A nanobody against a DUF86 domain-containing protein

The nanobody covered a mostly helical surface of a DUF86 domain-containing protein from Actinomycetes, where hydrophobic side chains lay among polar and acidic ones. All structures were computed, and each binding outcome was judged from the modelled interface, not measured.

Target sequence: MSRSVRDRLRDIQTAIGKVYEYRRSLVGPHADMALSAVLREIGVIGEAVNSLPEWATTQRSEIPWRQIAAMRNFLVHEYFNIDASVVEDVIVNDLDPLAVAVEAILANVGDSADPPDI

Starting nanobody sequence: QVQLQESGGGLVQAGGSLRLSCAASGSISDDIFMGWYRQAPGKQREFVAISFGGSAASAGSVKGRFTISRDNAKNTVYLQMNSLEPEDTAVYYCNVFEDDDIYWGQGTQVTVSA

Modelled complex:
């Protein structure tokens, strides 16, 4: 079953939102569980990015799309060496800019004239 | 195969600075992760910093003191180490992570004296 480019961009947005939610738990008694949840969502982001067509990603070529797609593999390899500082750097340096870029691409792909609630 | 050439280690007094460099050669893609790890005597190798896609991430123990940077045209990564402390004494290893493959350098000794 195929998914549209819009669906994949929304999957990225949803997954980034979940990383933001799990972020607060990276320090404290549930840190291992929160880190696992963050890695799961980075994996979702990577799969969605890998499925994007070139015409979508080239709209925001400043984003390191291929490295973001590969980031889960790196973080899983370093799972026992990663701390909240590493995840915070990933959020600030990569996920925050990605969220902005995805929103911009969605606006270009999206057809805001449809739905009727206008 | 990827080959790594490290340099810049040495002996320095506490509070001092060193700059490590590591050049990668061979068949490598533009999408590689390059980073630094360290291993103190009797301890496991630990992550220090990684550079990817114009971005960086570092371990909390070195944040604010160590800065990783990269020259993509030369496939070279640098580690600027400031405010060095005796506990930073270790062998520092460069690595490249590409897809599922990891390549390691030989390591360079950094010794910080009181």
């Amino acid at each position: 079953m195929s998914r549209s480019v819009r669906d994949r961009l929304r999957d990225i947005q949803t997954a980034i939102g979940k990383v933001y939610e799990y972020r607060r738990s990276l320090v404290g008694p549930h840190a291992d569980m929160a880190l696992s949840a963050v890695l799961r969502e980075i994996g979702v982001i990577g799969e969605a990015v890998n499925s994007l067509p070139e015409w979508a990603t080239t709209q925001r070529s400043e984003i390191p799309w291929r490295q973001i797609a590969a980031m889960r593999n790196f973080l899983v390899h370093e799972y026992f060496n990663i701390d909240a500082s590493v995840v915070e750097d990933v959020i600030v340096n990569d996920l925050d800019p990605l969220a902005v870029a995805v929103e911009a691409i969605l606006a270009n792909v999206g057809d805001s004239a449809d739905p009727p609630d206008i | 195969q990827v080959q790594l050439q490290e340099s810049g280690g040495g002996l320095v007094q506490a509070g001092g600075s060193l700059r490590l460099s590591c050049a990668a050669s061979g068949s490598i893609s533009d999408d590689i992760f390059m980073g630094w790890y360290r291993q103190a005597p009797g301890k496991q190798r630990e992550f220090v910093a990684i550079s990817f896609g114009g971005s960086a991430a570092s371990a909390g123990s070195v944040k604010g003191r160590f800065t990783i940077s990269r020259d993509n045209a030369k496939n070279t990564v640098y580690l600027q180490m400031n405010s060095l402390e005796p506990e930073d004494t270790a062998v520092y290893y460069c690595n490249v992570f590409e897809d599922d493959d990891i390549y390691w350098g030989q390591g360079t000794q950094v010794t910080v004296s009181a």

Numbering ran sequentially along each chain, without an antibody scheme. Each design was built on and compared with the template, the best design up to that point. Changes always refer to the nanobody.

The first design carried F52→A + A59→S in CDR2. F52 had rested against the target's Q67, M71 and D94, while A59 only grazed D83, S85 and V86. Predicted binding was essentially unchanged, and the template stayed. A52 just brushed Q67 and S59 remained peripheral, suggesting that the ring at 52 was dispensable despite its contacts.

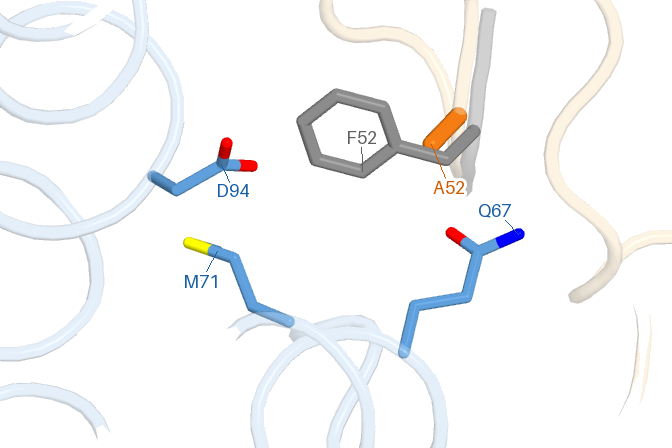
F52→A beside target Q67, M71 and D94, with the old side chain gray, the new one orange and target residues blue. The close-ups each come from a single predicted structure, whose polar contacts are dashed; a bond that most other predictions lack is treated as absent in the text.

In F33→Y + I50→A, the CDR1 phenylalanine had lain against target Q67, A70 and F74, and the CDR2 isoleucine against F74. The pair was predicted to diminish binding sharply. No reliable complex emerged; a hydroxyl on a hydrophobic patch or reduced cover of F74 may have been responsible.

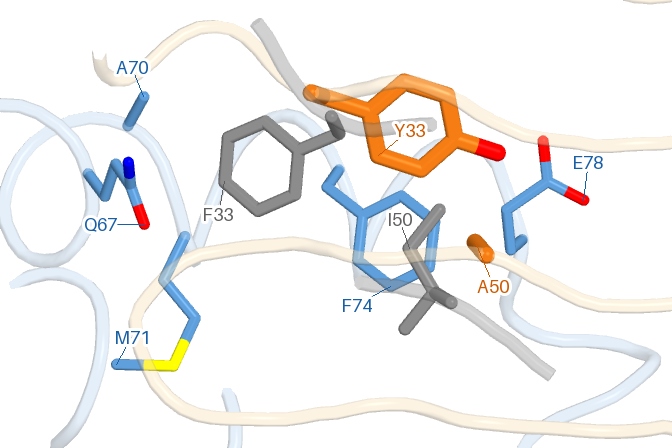
F33→Y + I50→A with target Q67, A70, M71, F74 and E78.

F33→L + I102→P replaced the same ring along with a CDR3 residue that had touched target H77. Binding was predicted to hold level, and neither change was kept. L33 still met Q67 and A70, P102 had no stable partner, and the nanobody's F97 lost target N73. Leucine appeared tolerable at 33.

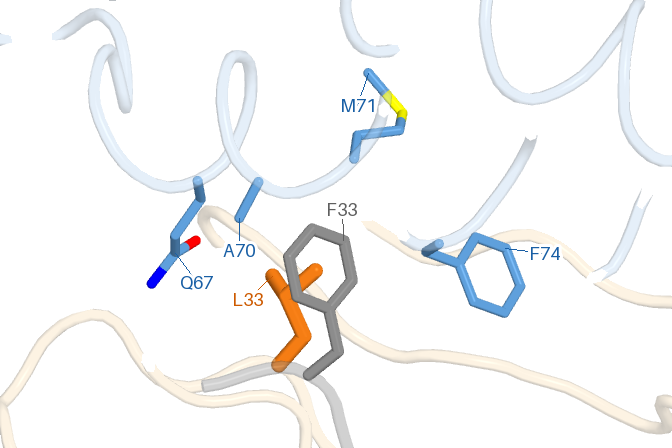
F33→L with target Q67, A70, M71 and F74.

F33→I + F97→K altered two phenylalanines, the second of which had spanned target N73, F74 and H77 from CDR3. The model predicted diminished binding. It could not place the nanobody confidently, perhaps because a flexible, charged lysine substituted poorly for a flat ring, although I33 could also have contributed.

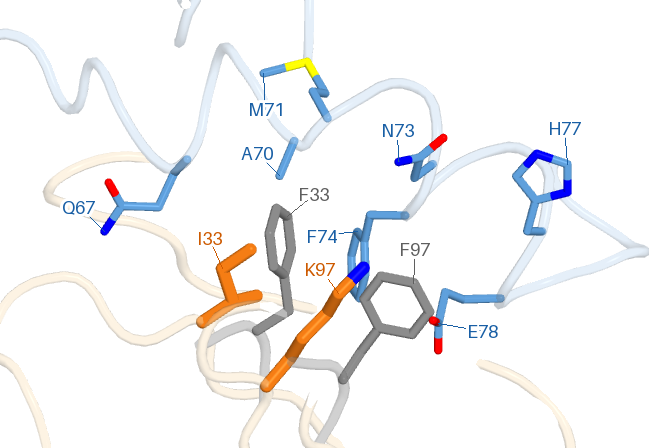
F33→I + F97→K with target Q67, A70, M71, N73, F74, H77 and E78.

S58→T + A59→Y involved a serine whose backbone had hydrogen-bonded to target S85 and D89, and its marginally engaged neighbour. A large loss of binding was predicted. The pose became uncertain; branching at 58 or bulk at 59 might have disturbed the close backbone approach.

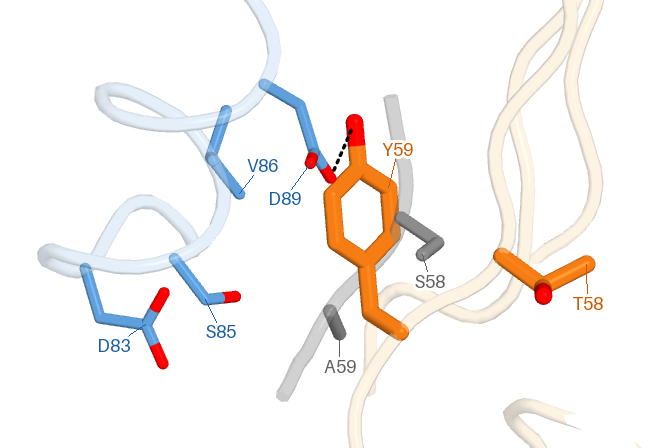
S58→T + A59→Y with target D83, S85, V86 and D89.

F33→L + F97→I put aliphatic residues in place of the rings on either side of target F74. This was predicted to diminish binding, and no dependable pose resulted. Since L33 had been tolerated earlier, suspicion fell on 97, where hydrophobicity alone seemed insufficient.

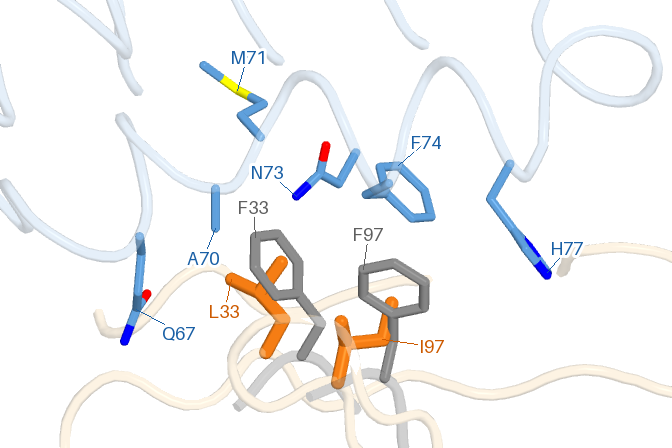
F33→L + F97→I with target Q67, A70, M71, N73, F74 and H77.

F33→L + A56→G paired the leucine with a change at a CDR2 alanine whose backbone had bonded to target N93. The combination was predicted to boost binding and became the template. L33 retained all three partners of the old ring, G56 kept the bond, and the nanobody's F52 reached target F74, although hydrogen bonds to D83, S85 and D94 disappeared. Glycine may have let the loop settle differently, but its effect was not isolated.

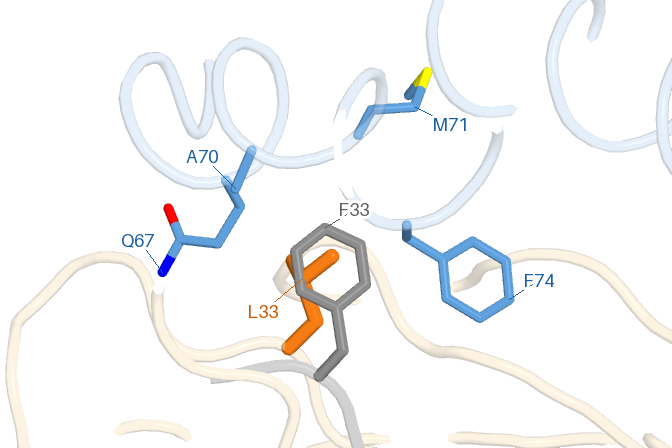
F33→L with target Q67, A70, M71 and F74.

In S55→A + I102→H, the outgoing residues had leaned on target N93 and H77, respectively. A further boost in binding was predicted, and both changes entered the template. A55 stayed against N93, while H102 hydrogen-bonded to target E78. Histidine could offer that carboxylate a donor, as isoleucine could not, which plausibly contributed.

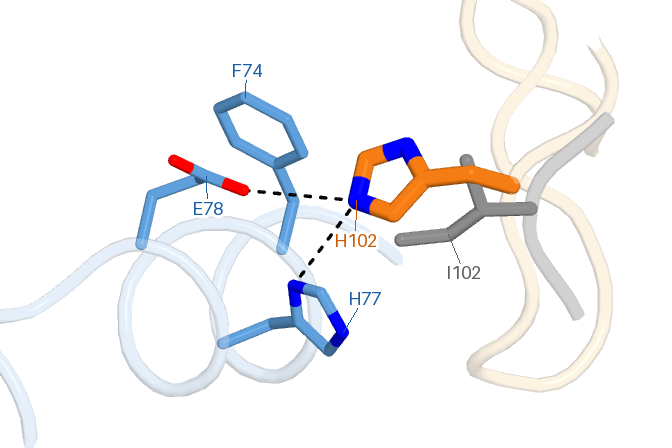
I102→H with target F74, H77 and E78.

F52→M + F97→V removed one ring now contacting target M71, F74, V90 and D94, and another covering N73, F74 and H77. Predicted binding fell steeply. M52 kept only M71 and V90, V97 made no lasting contact, and H102 lost its bond to target E78, outweighing a new bond from S58 to D89. Valine was probably too short to anchor CDR3.

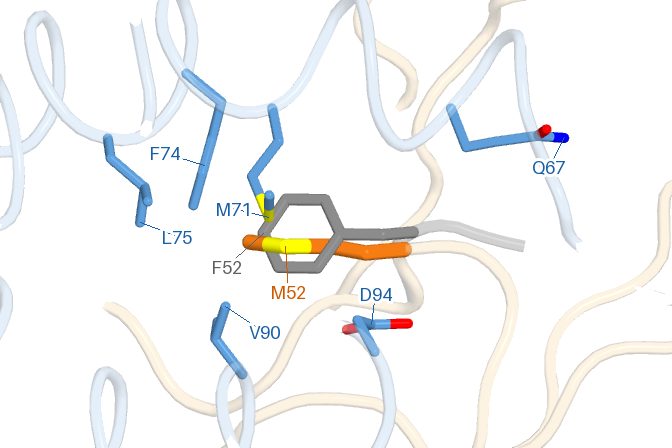
F52→M with target Q67, M71, F74, L75, V90 and D94.

L33→I + G56→L changed the residue lying on target Q67, A70 and F74 and the glycine bonded to N93. These changes were predicted to diminish binding greatly. I33 merely skimmed F74, L56 scarcely reached D89 and N93, and framework F47 lost target F74. Branching near the backbone at 33, or crowding at 56, may have loosened the fit.

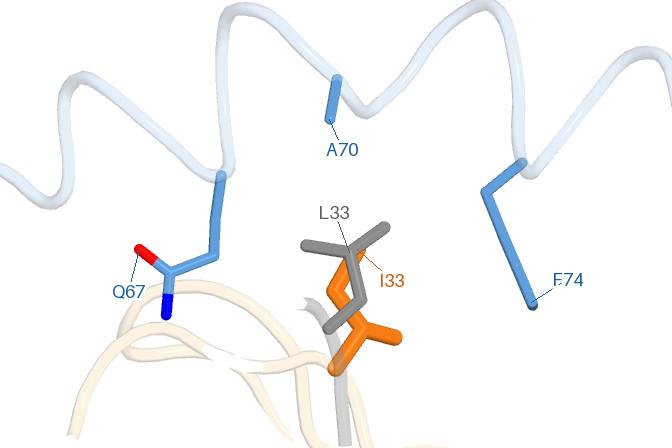
L33→I with target Q67, A70 and F74.

L33→V + A57→Y shortened that leucine and enlarged an alanine seated on target V86 and D89. Binding was predicted to be much diminished. V33 lost Q67, while Y57 touched D89, V90 and N93 and hydrogen-bonded to D94. However, nanobody residues 55, 56 and 58 lost contacts with N93 or D89, as though the tyrosine had propped the loop away.

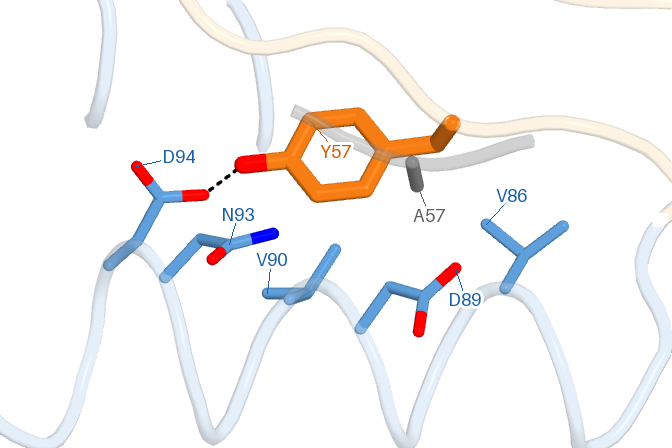
A57→Y with target V86, D89, V90, N93 and D94.

With F52→L + S58→A, the design gave up the ring on target M71, F74, V90 and D94 and a serine bonded through its backbone to D89. The prediction was for diminished binding. L52 retained only M71 and D94, and A58 made backbone bonds to both S85 and D89. Lost packing offered an incomplete explanation, given the earlier tolerance of alanine at 52.

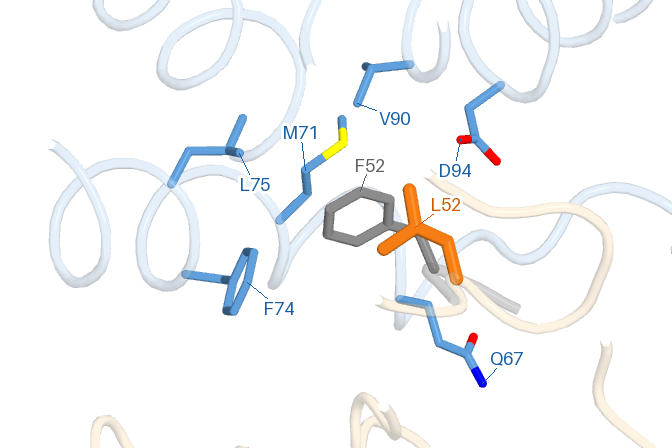
F52→L with target Q67, M71, F74, L75, V90 and D94.

F52→G + S58→Y changed the same two residues, with the same prior contacts. It was predicted to boost binding and replaced the template. G52 hardly touched target Q67, and Y58 bonded through its backbone to S85 and D89. The nanobody's L33 and I50 both gained target M71, though L33 lost Q67 and A55 its packing on N93. Emptying position 52 may have let these neighbours close on the methionine, but tyrosine's share could not be separated.

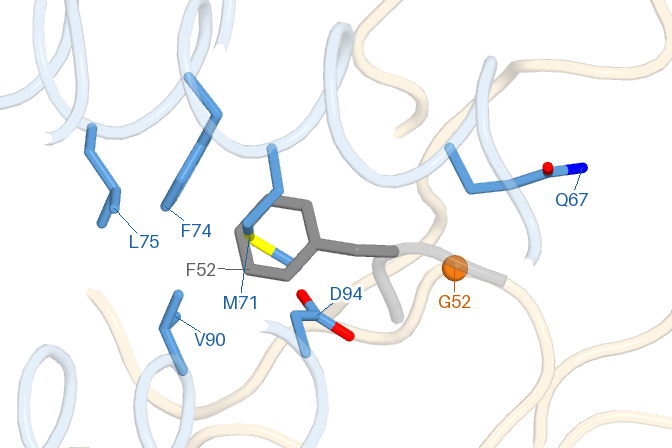
F52→G with target Q67, M71, F74, L75, V90 and D94.

L33→F + A57→P replaced a leucine now covering target A70, M71 and F74 and an alanine loosely near V86, D89, V90 and N93. A marked drop in predicted binding followed. F33 exchanged F74 for Q67, and P57 pressed on V86, D89 and V90. The nanobody's I50 lost M71, F47 lost V86 and G56 lost its N93 bond, possibly because proline constrained the loop or the ring no longer fitted.

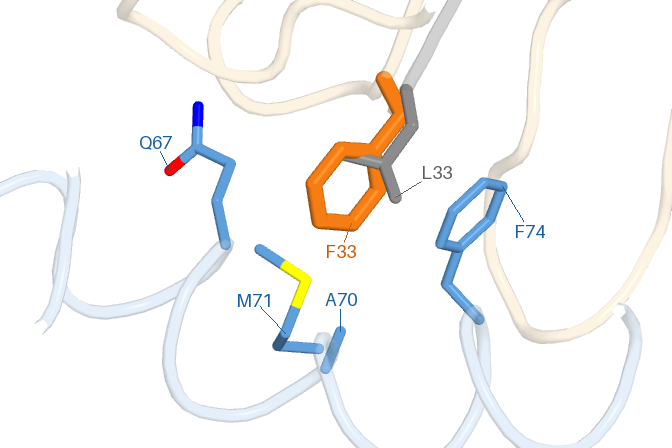
L33→F with target Q67, A70, M71 and F74.

D30→S + L33→F combined the same leucine replacement with a change at a CDR1 aspartate whose backbone had bonded to target Q67. It was predicted to diminish binding severely. S30 only brushed Q67, F33 again missed F74, and I50 again lost M71. The repetition suggested that phenylalanine disrupted the packing of this template.

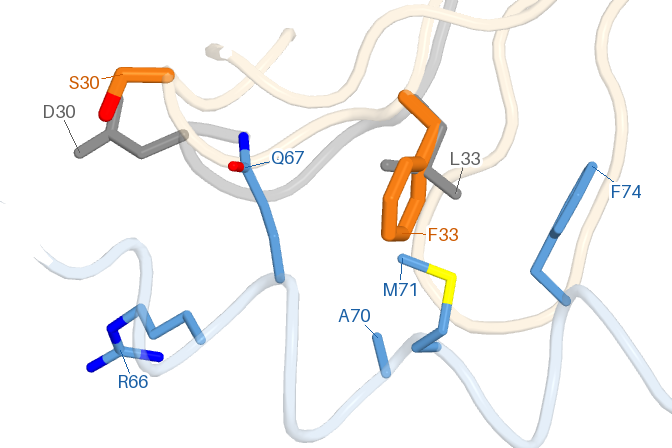
D30→S + L33→F with target R66, Q67, A70, M71 and F74.

L33→Y + F97→R changed two residues that had shared target F74. Greatly diminished binding was predicted. No credible pose was found, consistent with polar groups being ill suited to this hydrophobic patch.

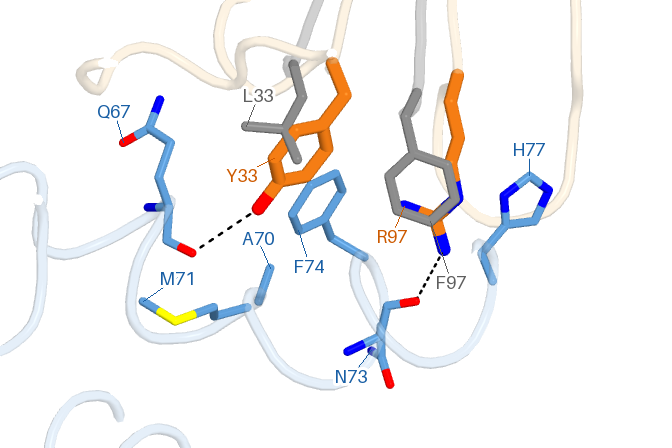
L33→Y + F97→R with target Q67, A70, M71, N73, F74 and H77.

The best design overall carried F33→L + F52→G + S55→A + A56→G + S58→Y + I102→H. Its interface was modelled with confidence, and it was predicted to bind far better than the starting nanobody.

Final nanobody sequence: QVQLQESGGGLVQAGGSLRLSCAASGSISDDILMGWYRQAPGKQREFVAISGGGAGAYAGSVKGRFTISRDNAKNTVYLQMNSLEPEDTAVYYCNVFEDDDHYWGQGTQVTVSA

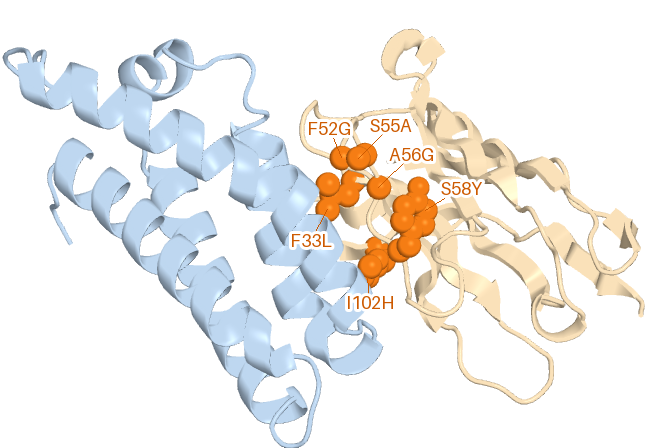
The whole final complex, with the target pale blue, the nanobody pale orange and side chains differing from the start as orange spheres.

The predictions favored hydrophobic cover of target M71 and F74 by leucine at 33 and isoleucine at 50, with F47 and F97 also meeting F74. In CDR2 they favored small residues at 52 and 55–57, and backbone hydrogen bonds to target S85, D89 and N93; tyrosine was accommodated at 58. At the polar rim, the nanobody's Y37 and H102 bonded to target E78, while D31 and K63 formed salt bridges with R66 and D89, respectively. Although changes were only tested in pairs, the predictions argued against replacing F97, against bulk at 56, 57 or 59 and proline at 57, and against isoleucine, valine or a reintroduced aromatic ring at 33.